Designing a nanobody against a BadM/Rrf2 family transcriptional regulator

The target was a BadM/Rrf2 family transcriptional regulator from Desulfurellales, possibly a single domain of it: MKKSPFDKISSPMYDLPMKFPTKVRYSLRLLIEIKNSNKPITLREVSEKTHISENYLKQLAAKLEKEKVIKGKKGPNGGYTILNPDFTLKELIDIFTGGVKLAPCMDDDYRCELMDICKARDIWSQLNKDIDKLFLSVKLKDF

The starting nanobody, numbered sequentially along its chain, was: EVQLVESGGGLVQAGGSLRLSCVASGIILDDELLAWYRQPPGNERDWVATIYEDDKVYADSVKGRFTVSRDNAKNTLYLQMNSLEPEDTATYYCWDYENQIWGQGTLVTVSS

Structure prediction before any mutation:
């Protein structure tokens, strides 16, 4: 029986909850491949380069095309191209999640009995704003 | 030879309007991906707008003020610029994705 690479780690950093969902991470890789291509690139070509399944890439591309970040074209010179090179990492995260929320009290529908006097909420709120600003500064043209 | 030639730049007061043209020769601009970029004095070239088939997308700084369009019969790309601001002062370039070519640029100066 072949052990996975993670079986070798007795106290792995991989147990930490500090990674973005697969949809965000794989969409970033998809956009990088499209941006770096001198010509329209097909999802088959992206799949070969990234080892992400073509069907999964189709789901990601459909969402990004709806948001007018990319455009797919059929035909002999078809494939995907970038429409919006100013698209940001913040926008990418928002499309596939509800945004970065550092604590439950960052959610709009969260209710806590200490909400009005909670100093921890103020700290999380400020940190959340700073992280959002950081992600806004990363544009597709810079990937 | 394939060329893109911009025209329509000039001096205009804030609040004014200009229409830039980009005429292509040696290629047909049919439904190709075309874009406008601008380079403010002393700065890098910034994206302004893209047109591809029926889709038009704009940089946040120009949304609602600028409109990209094309006239395939005249083989020409346009940028209609309204409500111009001094920050719009730049050399404006058209770009053709398929051939990876730029025009020579046309200077737009917006005075207060």
């Amino acid at each position: 029986m072949k052990k996975s690479p993670f079986d070798k780690i007795s106290s792995p950093m991989y147990d930490l909850p500090m990674k973005f969902p697969t949809k965000v991470r794989y969409s970033l890789r998809l956009l990088i491949e499209i941006k770096n291509s001198n010509k329209p690139i097909t999802l088959r070509e992206v799949s070969e380069k990234t080892h992400i399944s073509e069907n999964y890439l189709k789901q990601l591309a459909a969402k990004l095309e709806k948001e007018k970040v990319i455009k797919g074209k059929k035909g002999p010179n078809g494939g995907y191209t970038i429409l919006n090179p100013d698209f940001t990492l913040k926008e990418l995260i928002d499309i596939f999640t509800g945004g970065v929320k550092l604590a439950p009290c960052m959610d709009d529908d969260y209710r806590c009995e200490l909400m009005d006097i909670c100093k921890a909420r103020d700290i999380w709120s400020q940190l959340n704003k700073d992280i959002d600003k950081l992600f806004l500064s990363v544009k597709l043209k810079d990937f | 030879e394939v060329q893109l030639v911009e025209s329509g730049g000039g001096l205009v007061q804030a609040g004014g309007s200009l229409r830039l043209s980009c005429v292509a020769s040696g290629i047909i601009l049919d439904d190709e991906l075309l874009a406008w970029y601008r380079q403010p004095p002393g700065n890098e070239r910034d994206w302004v707008a893209t047109i591809y088939e029926d889709d038009k997308v704009y940089a946040d700084s120009v949304k609602g003020r600028f409109t990209v369009s094309r006239d395939n019969a005249k083989n020409t790309l346009y940028l209609q610029m309204n409500s111009l601001e001094p920050e719009d002062t730049a050399t404006y370039y058209c770009w053709d994705y398929e051939n990876q070519i730029w025009g020579q640029g046309t200077l737009v100066t917006v005075s207060s």

All structures and effects on binding described here came from computational prediction, not from laboratory measurement.

Candidate 1. The mutation A59R, in the binder's CDR2 loop, was predicted to be beneficial. The alanine had only grazed target D86. The longer, positively charged arginine lay near target K139, a like charge, while binder E53 gained packing against target K71. An arginine might suit the neighborhood of acidic D86, but these contacts did not clearly explain the gain. A59R was carried forward.

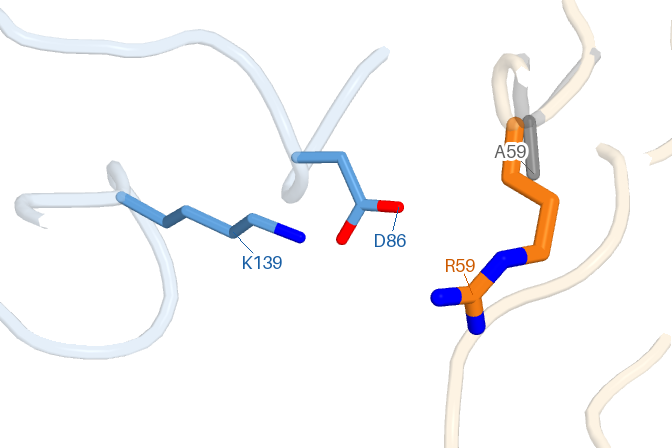
A59R is shown with target D86 and K139, with the old side chain in gray, the new one in orange and target residues in blue. These views use one predicted model apiece and draw its polar contacts as dashes; some don't hold up in repeat predictions, and the text doesn't count them.

Candidate 2. V57L, also in CDR2, was predicted to be strongly deleterious relative to the best design so far. The valine had packed against target K68 and L83, and with leucine the binder could not be placed reliably. Both residues are hydrophobic, but leucine is longer and branches farther from the backbone, so this spot may have required the compact shape of valine. V57 stayed.

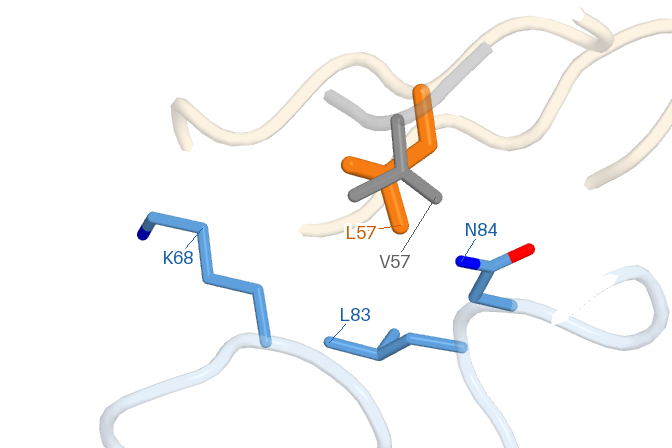
V57L is shown with target K68, L83 and N84.

Candidate 3. T50Y, V57L and R59Q in CDR2 were combined with Y97Q in CDR3, and the predicted effect was strongly deleterious. Binder T50 had rested against target L83 and hydrogen-bonded to its backbone. Binder Y97 had covered target N38, K39, P40 and T81, with a hydrogen bond to the K39 backbone. No dependable binding arrangement emerged, and the set was dropped. Because V57L had been very damaging alone, the result said little about the other mutations.

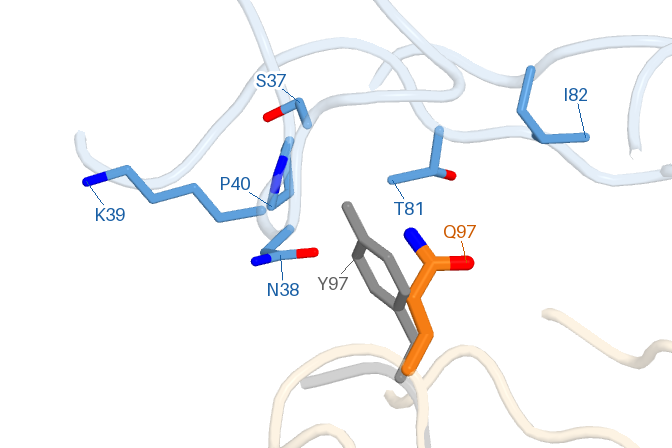
Y97Q is overlaid on the earlier design's pose, with target S37, N38, K39, P40, T81 and I82.

Candidate 4. The prediction for D55Y in CDR2 was strongly deleterious. The aspartate had formed salt bridges with target K68 and K71, and the tyrosine variant had no well-defined position on the target. A bulky, neutral ring cannot pair with lysines as a carboxylate does, so lost charge and poor fit were both plausible causes. D55 was retained.

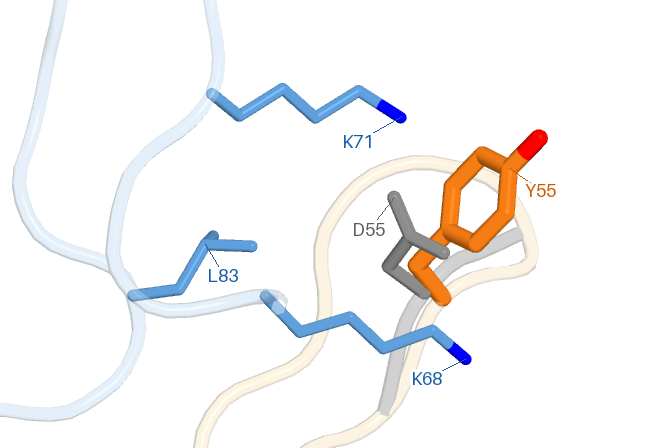
D55Y is overlaid on the earlier design's pose, with target K68, K71 and L83.

Candidate 5. Together, L33V in CDR1 and D55E, V57L and R59N in CDR2 were predicted to be highly deleterious. Binder L33 had only brushed target T81, I82 and L83, whereas D55 and V57 had engaged the target directly around K68. The new complex was too uncertain to yield contacts. Glutamate preserved the negative charge at position 55 on a longer side chain, but the presence of V57L hid whether that was tolerable. None of these mutations was kept.

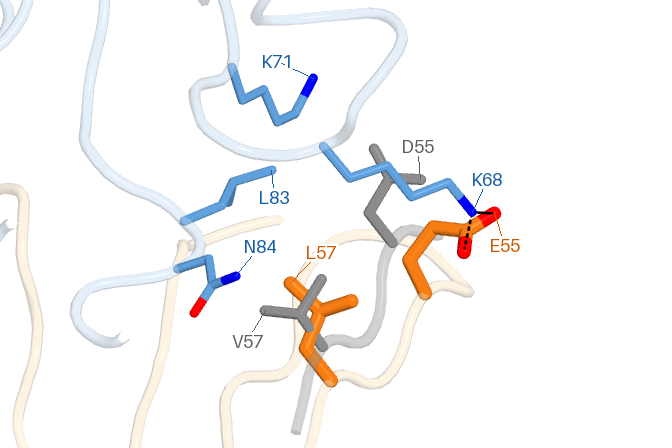
V57L and D55E are shown with target K68, K71, L83 and N84.

Candidate 6. Y52Q in CDR2 had a strongly deleterious predicted effect. The tyrosine had lain against target K71 and L83, and no credible pose was found with glutamine. An aromatic ring offers a broad face to a leucine and to the hydrocarbon stem of a lysine, which a flexible polar amide probably could not supply. The mutation was discarded.

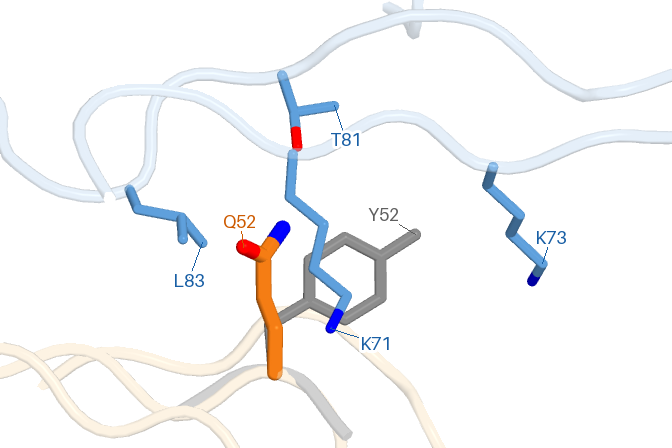
Y52Q is overlaid on the earlier design's pose, with target K71, K73, T81 and L83.

Candidate 7. Y52F, E53Q and D54E in CDR2, with Y97F in CDR3, were predicted to be beneficial. Binder F52 packed against target K71, K73 and L83. F97 still covered target N38, K39, P40 and T81, though without the hydrogen bond to the K39 backbone. Position 53 gave up its salt bridge to target K71, which Q53 and E54 touched only lightly, and binder Q100 gained packing on target N38. The rings thus seemed to matter more than their hydroxyl groups, although no single mutation could take the credit. All four entered the best design so far.

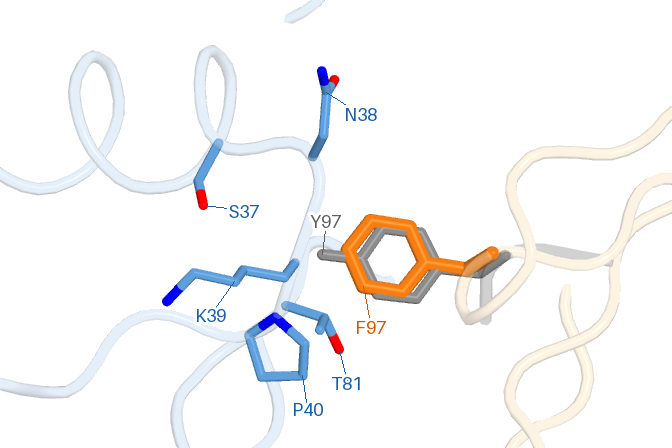
Y97F is shown with target S37, N38, K39, P40 and T81.

Candidate 8. D55S in CDR2 was predicted to be strongly deleterious. The salt bridges to target K68 and K71 disappeared, the serine made only glancing contact with target K71 and L83, and the binder shifted on the target. Since both a small neutral residue and a large one had fared badly here, the missing negative charge was the likeliest common cause. The aspartate stayed.

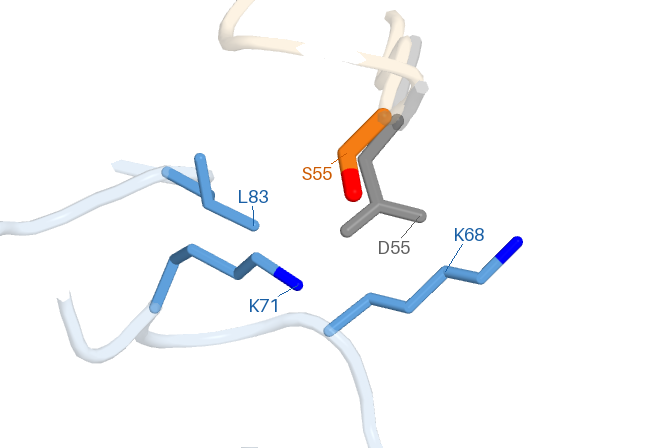
D55S is shown with target K68, K71 and L83.

Candidate 9. For E98D in CDR3, the predicted effect was severely deleterious. The glutamate had made no consistent contact with the target. The shorter aspartate formed a salt bridge with target K73, and binder L33 gained packing on target T81. These apparent gains did not explain the outcome, a reminder that an added salt bridge need not improve a design. E98 was kept.

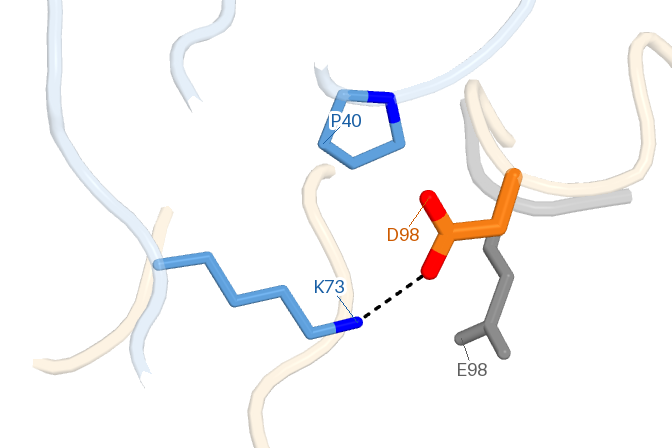
E98D is shown with target P40 and K73.

Candidate 10. Q100T in CDR3 was predicted to be deleterious. The glutamine had packed against target N38 and hydrogen-bonded to its backbone, whereas threonine scarcely reached it, presumably because it was too short. Elsewhere, binder D55 gained packing on target L83, and binder E98 met target P40 and formed a salt bridge with target K73. Those additions apparently did not compensate, and Q100 remained.

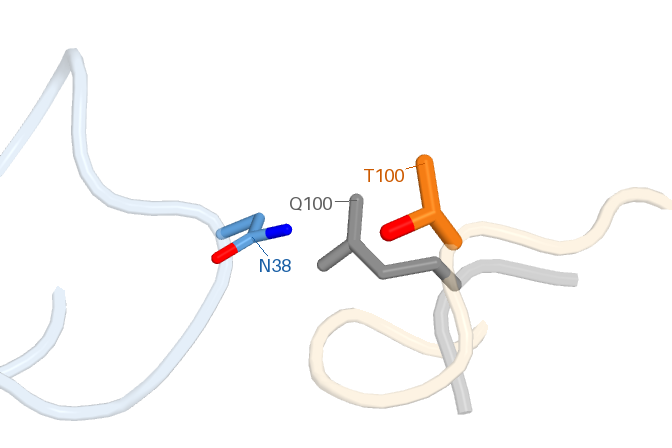
Q100T is shown with target N38.

Candidate 11. The CDR2 mutations F52D, Q53M and V57M, plus the CDR3 reversion F97Y, gave a strongly deleterious prediction. The binder's placement became unreliable, so only the old contacts offered clues. F52D removed the ring lying on target K71, K73 and L83, and V57M put a longer chain where valine had fitted against target K68 and L83. These were likelier culprits than losing the light contact of Q53 or restoring a previously workable tyrosine, but none was isolated. The set was rejected.

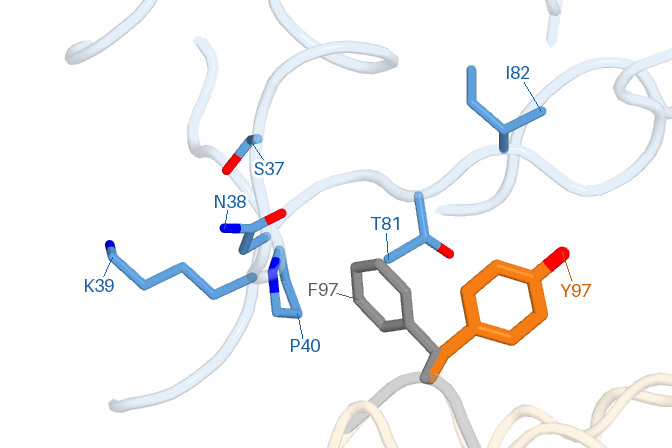
F97Y is overlaid on the earlier design's pose, with target S37, N38, K39, P40, T81 and I82.

Candidate 12. L33A in CDR1, F52Y and V57I in CDR2, and Q100E in CDR3 were jointly predicted to be highly deleterious. No trustworthy complex resulted. Isoleucine added bulk where valine had met target K68 and L83, and glutamate, unlike glutamine, had no side-chain hydrogen-bond donor to offer the backbone of target N38. Either could have contributed, as could the other mutations. The best design so far was unchanged.

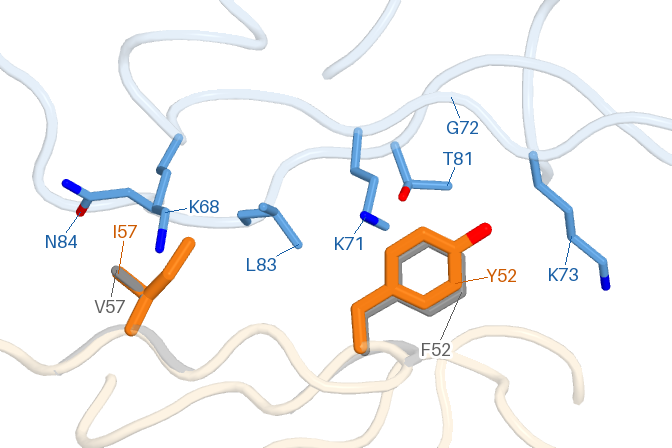
F52Y and V57I are overlaid on the earlier design's pose, with target K68, K71, G72, K73, T81, L83 and N84.

Candidate 13. F97P in CDR3 was predicted to be strongly deleterious. Where phenylalanine had spanned target N38, K39, P40 and T81, proline only grazed N38. Binder Q100 also lost its packing and hydrogen bond with target N38, although binder E98 gained a salt bridge to target K73. Proline restricts the backbone, so it may have distorted the loop as well as removing the aromatic surface. It was not adopted.

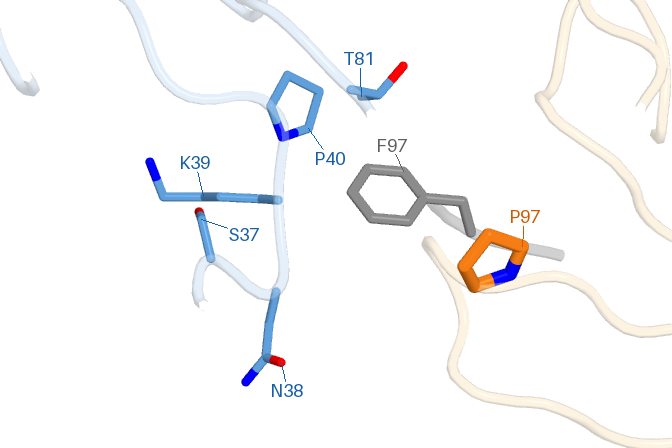
F97P is shown with target S37, N38, K39, P40 and T81.

Candidate 14. The prediction for L29S in CDR1 was beneficial. Neither leucine nor serine made a lasting contact with the target. However, binder D31 gained a backbone hydrogen bond with target K73, and binder D55 gained packing on target L83. The effect was probably indirect, with the small polar residue perhaps letting CDR1 settle differently. L29S joined the best design so far.

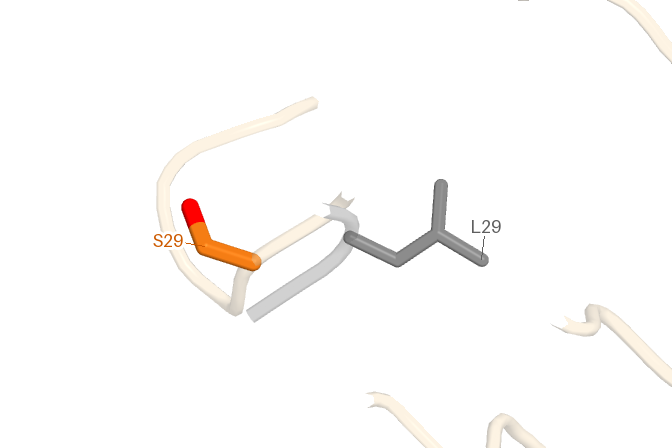
L29S is shown with no target residue close enough to be drawn.

Candidate 15. F97G in CDR3 had a deleterious predicted effect. Glycine kept none of the ring's contacts with target N38, K39, P40 and T81, and binder Q100 stopped packing on N38. Binder D46, in the framework, gained a salt bridge with target K141. The penalty was smaller than with proline, perhaps because Q100 kept its hydrogen bond, though the parent designs also differed at position 29. F97 stayed.

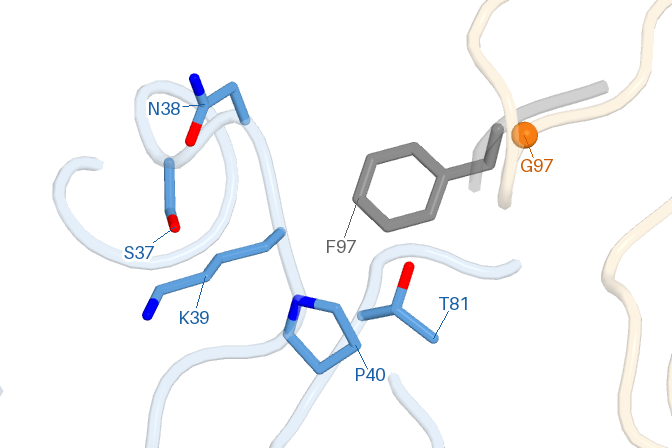
F97G is shown with target S37, N38, K39, P40 and T81.

Candidate 16. F52Q and D55Q in CDR2, with F97Q and Q100S in CDR3, were predicted to be severely deleterious. The candidate lacked the ring against target L83, the charge paired with target K68 and K71, the ring over target P40, and the long amide reaching target N38. It had no convincing docked position. That agreed with the earlier single mutations at these sites, although their shares could not be separated here. None was carried forward.

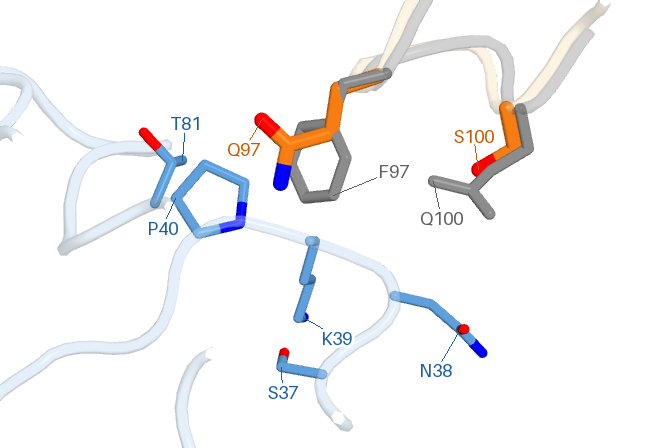
F97Q and Q100S are shown with target S37, N38, K39, P40 and T81.

Candidate 17. Combining E32I in CDR1, Q53E in CDR2, and F97K and N99R in CDR3 was predicted to be deleterious. Binder K97 hydrogen-bonded to the backbone of target S37 and N38, but the ring's packing vanished, as did the hold of binder Q100 on N38. Binder E53 only brushed target K71 and K73, binder F52 gained packing on target T81, and positions 32 and 99 made no stable target contact before or after. Trading aromatic packing for polar contacts was a plausible but unisolated cause, and the set was dropped.

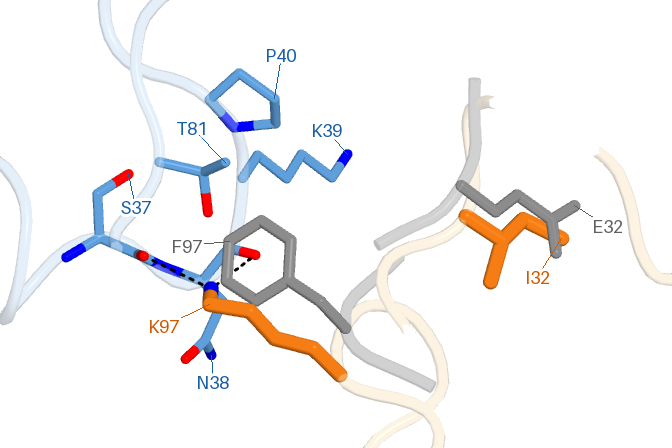
F97K and E32I are shown with target S37, N38, K39, P40 and T81.

Candidate 18. S29D in CDR1, with the CDR2 reversions F52Y, Q53E and E54D, gave a deleterious prediction. Position 29 still had no regular contact with the target, and Y52 packed on target K71, K73 and L83 as phenylalanine had. The salt bridge to target K71 moved from binder position 54 to position 53. Such similar contacts did not account for the decline, and the mutations were not kept.

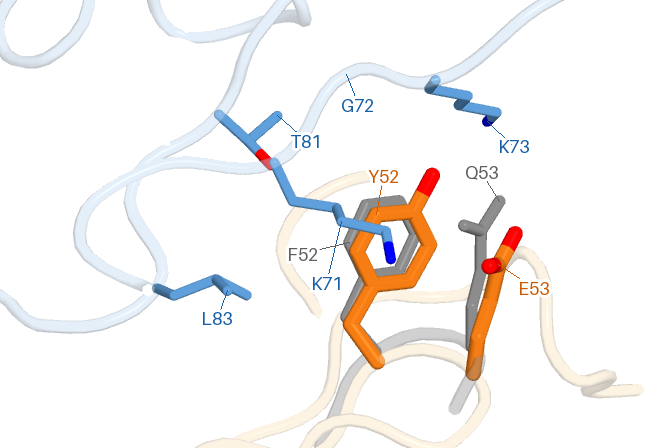
F52Y and Q53E are shown with target K71, G72, K73, T81 and L83.

The best design overall was candidate 14, which carried L29S, Y52F, E53Q, D54E, A59R and Y97F. It was predicted to be far better than the starting nanobody, and its interface was modelled with confidence.

Its sequence was: EVQLVESGGGLVQAGGSLRLSCVASGIISDDELLAWYRQPPGNERDWVATIFQEDKVYRDSVKGRFTVSRDNAKNTLYLQMNSLEPEDTATYYCWDFENQIWGQGTLVTVSS

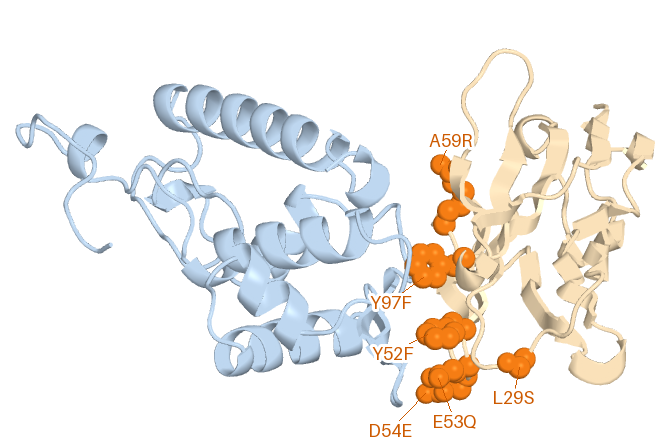
The whole final complex is shown with the target in pale blue, the binder in pale orange and the side chains that differ from the start as orange spheres.

The predictions favored a binder whose CDR2 combined negative charge with close packing around target K68, K71 and L83. Aspartate at binder position 55 paired with those lysines, an aromatic ring at 52 lay across target K71, K73 and L83, and a compact valine at 57 fitted against target K68 and L83. In the final model, binder E54 also formed a salt bridge with target K71, and binder R59 formed one with target D86 despite remaining near target K139. Binder T50 hydrogen-bonded to the backbone of target L83, and framework W47 rested on target N84, P85 and D86, though neither was tested alone.

In CDR3, the predictions favored an aromatic ring at 97 over target N38, K39, P40 and T81, and a glutamine at 100 long enough to reach the N38 backbone. Away from steady contact with the target, they preferred serine to leucine at binder position 29 and glutamate to aspartate at 98. They disfavored neutral replacements at 55, loss of the ring at 52 or 97, a shorter side chain at 100, and every candidate with a larger residue at 57. New salt bridges elsewhere did not make up for losing the CDR3 contacts around target N38.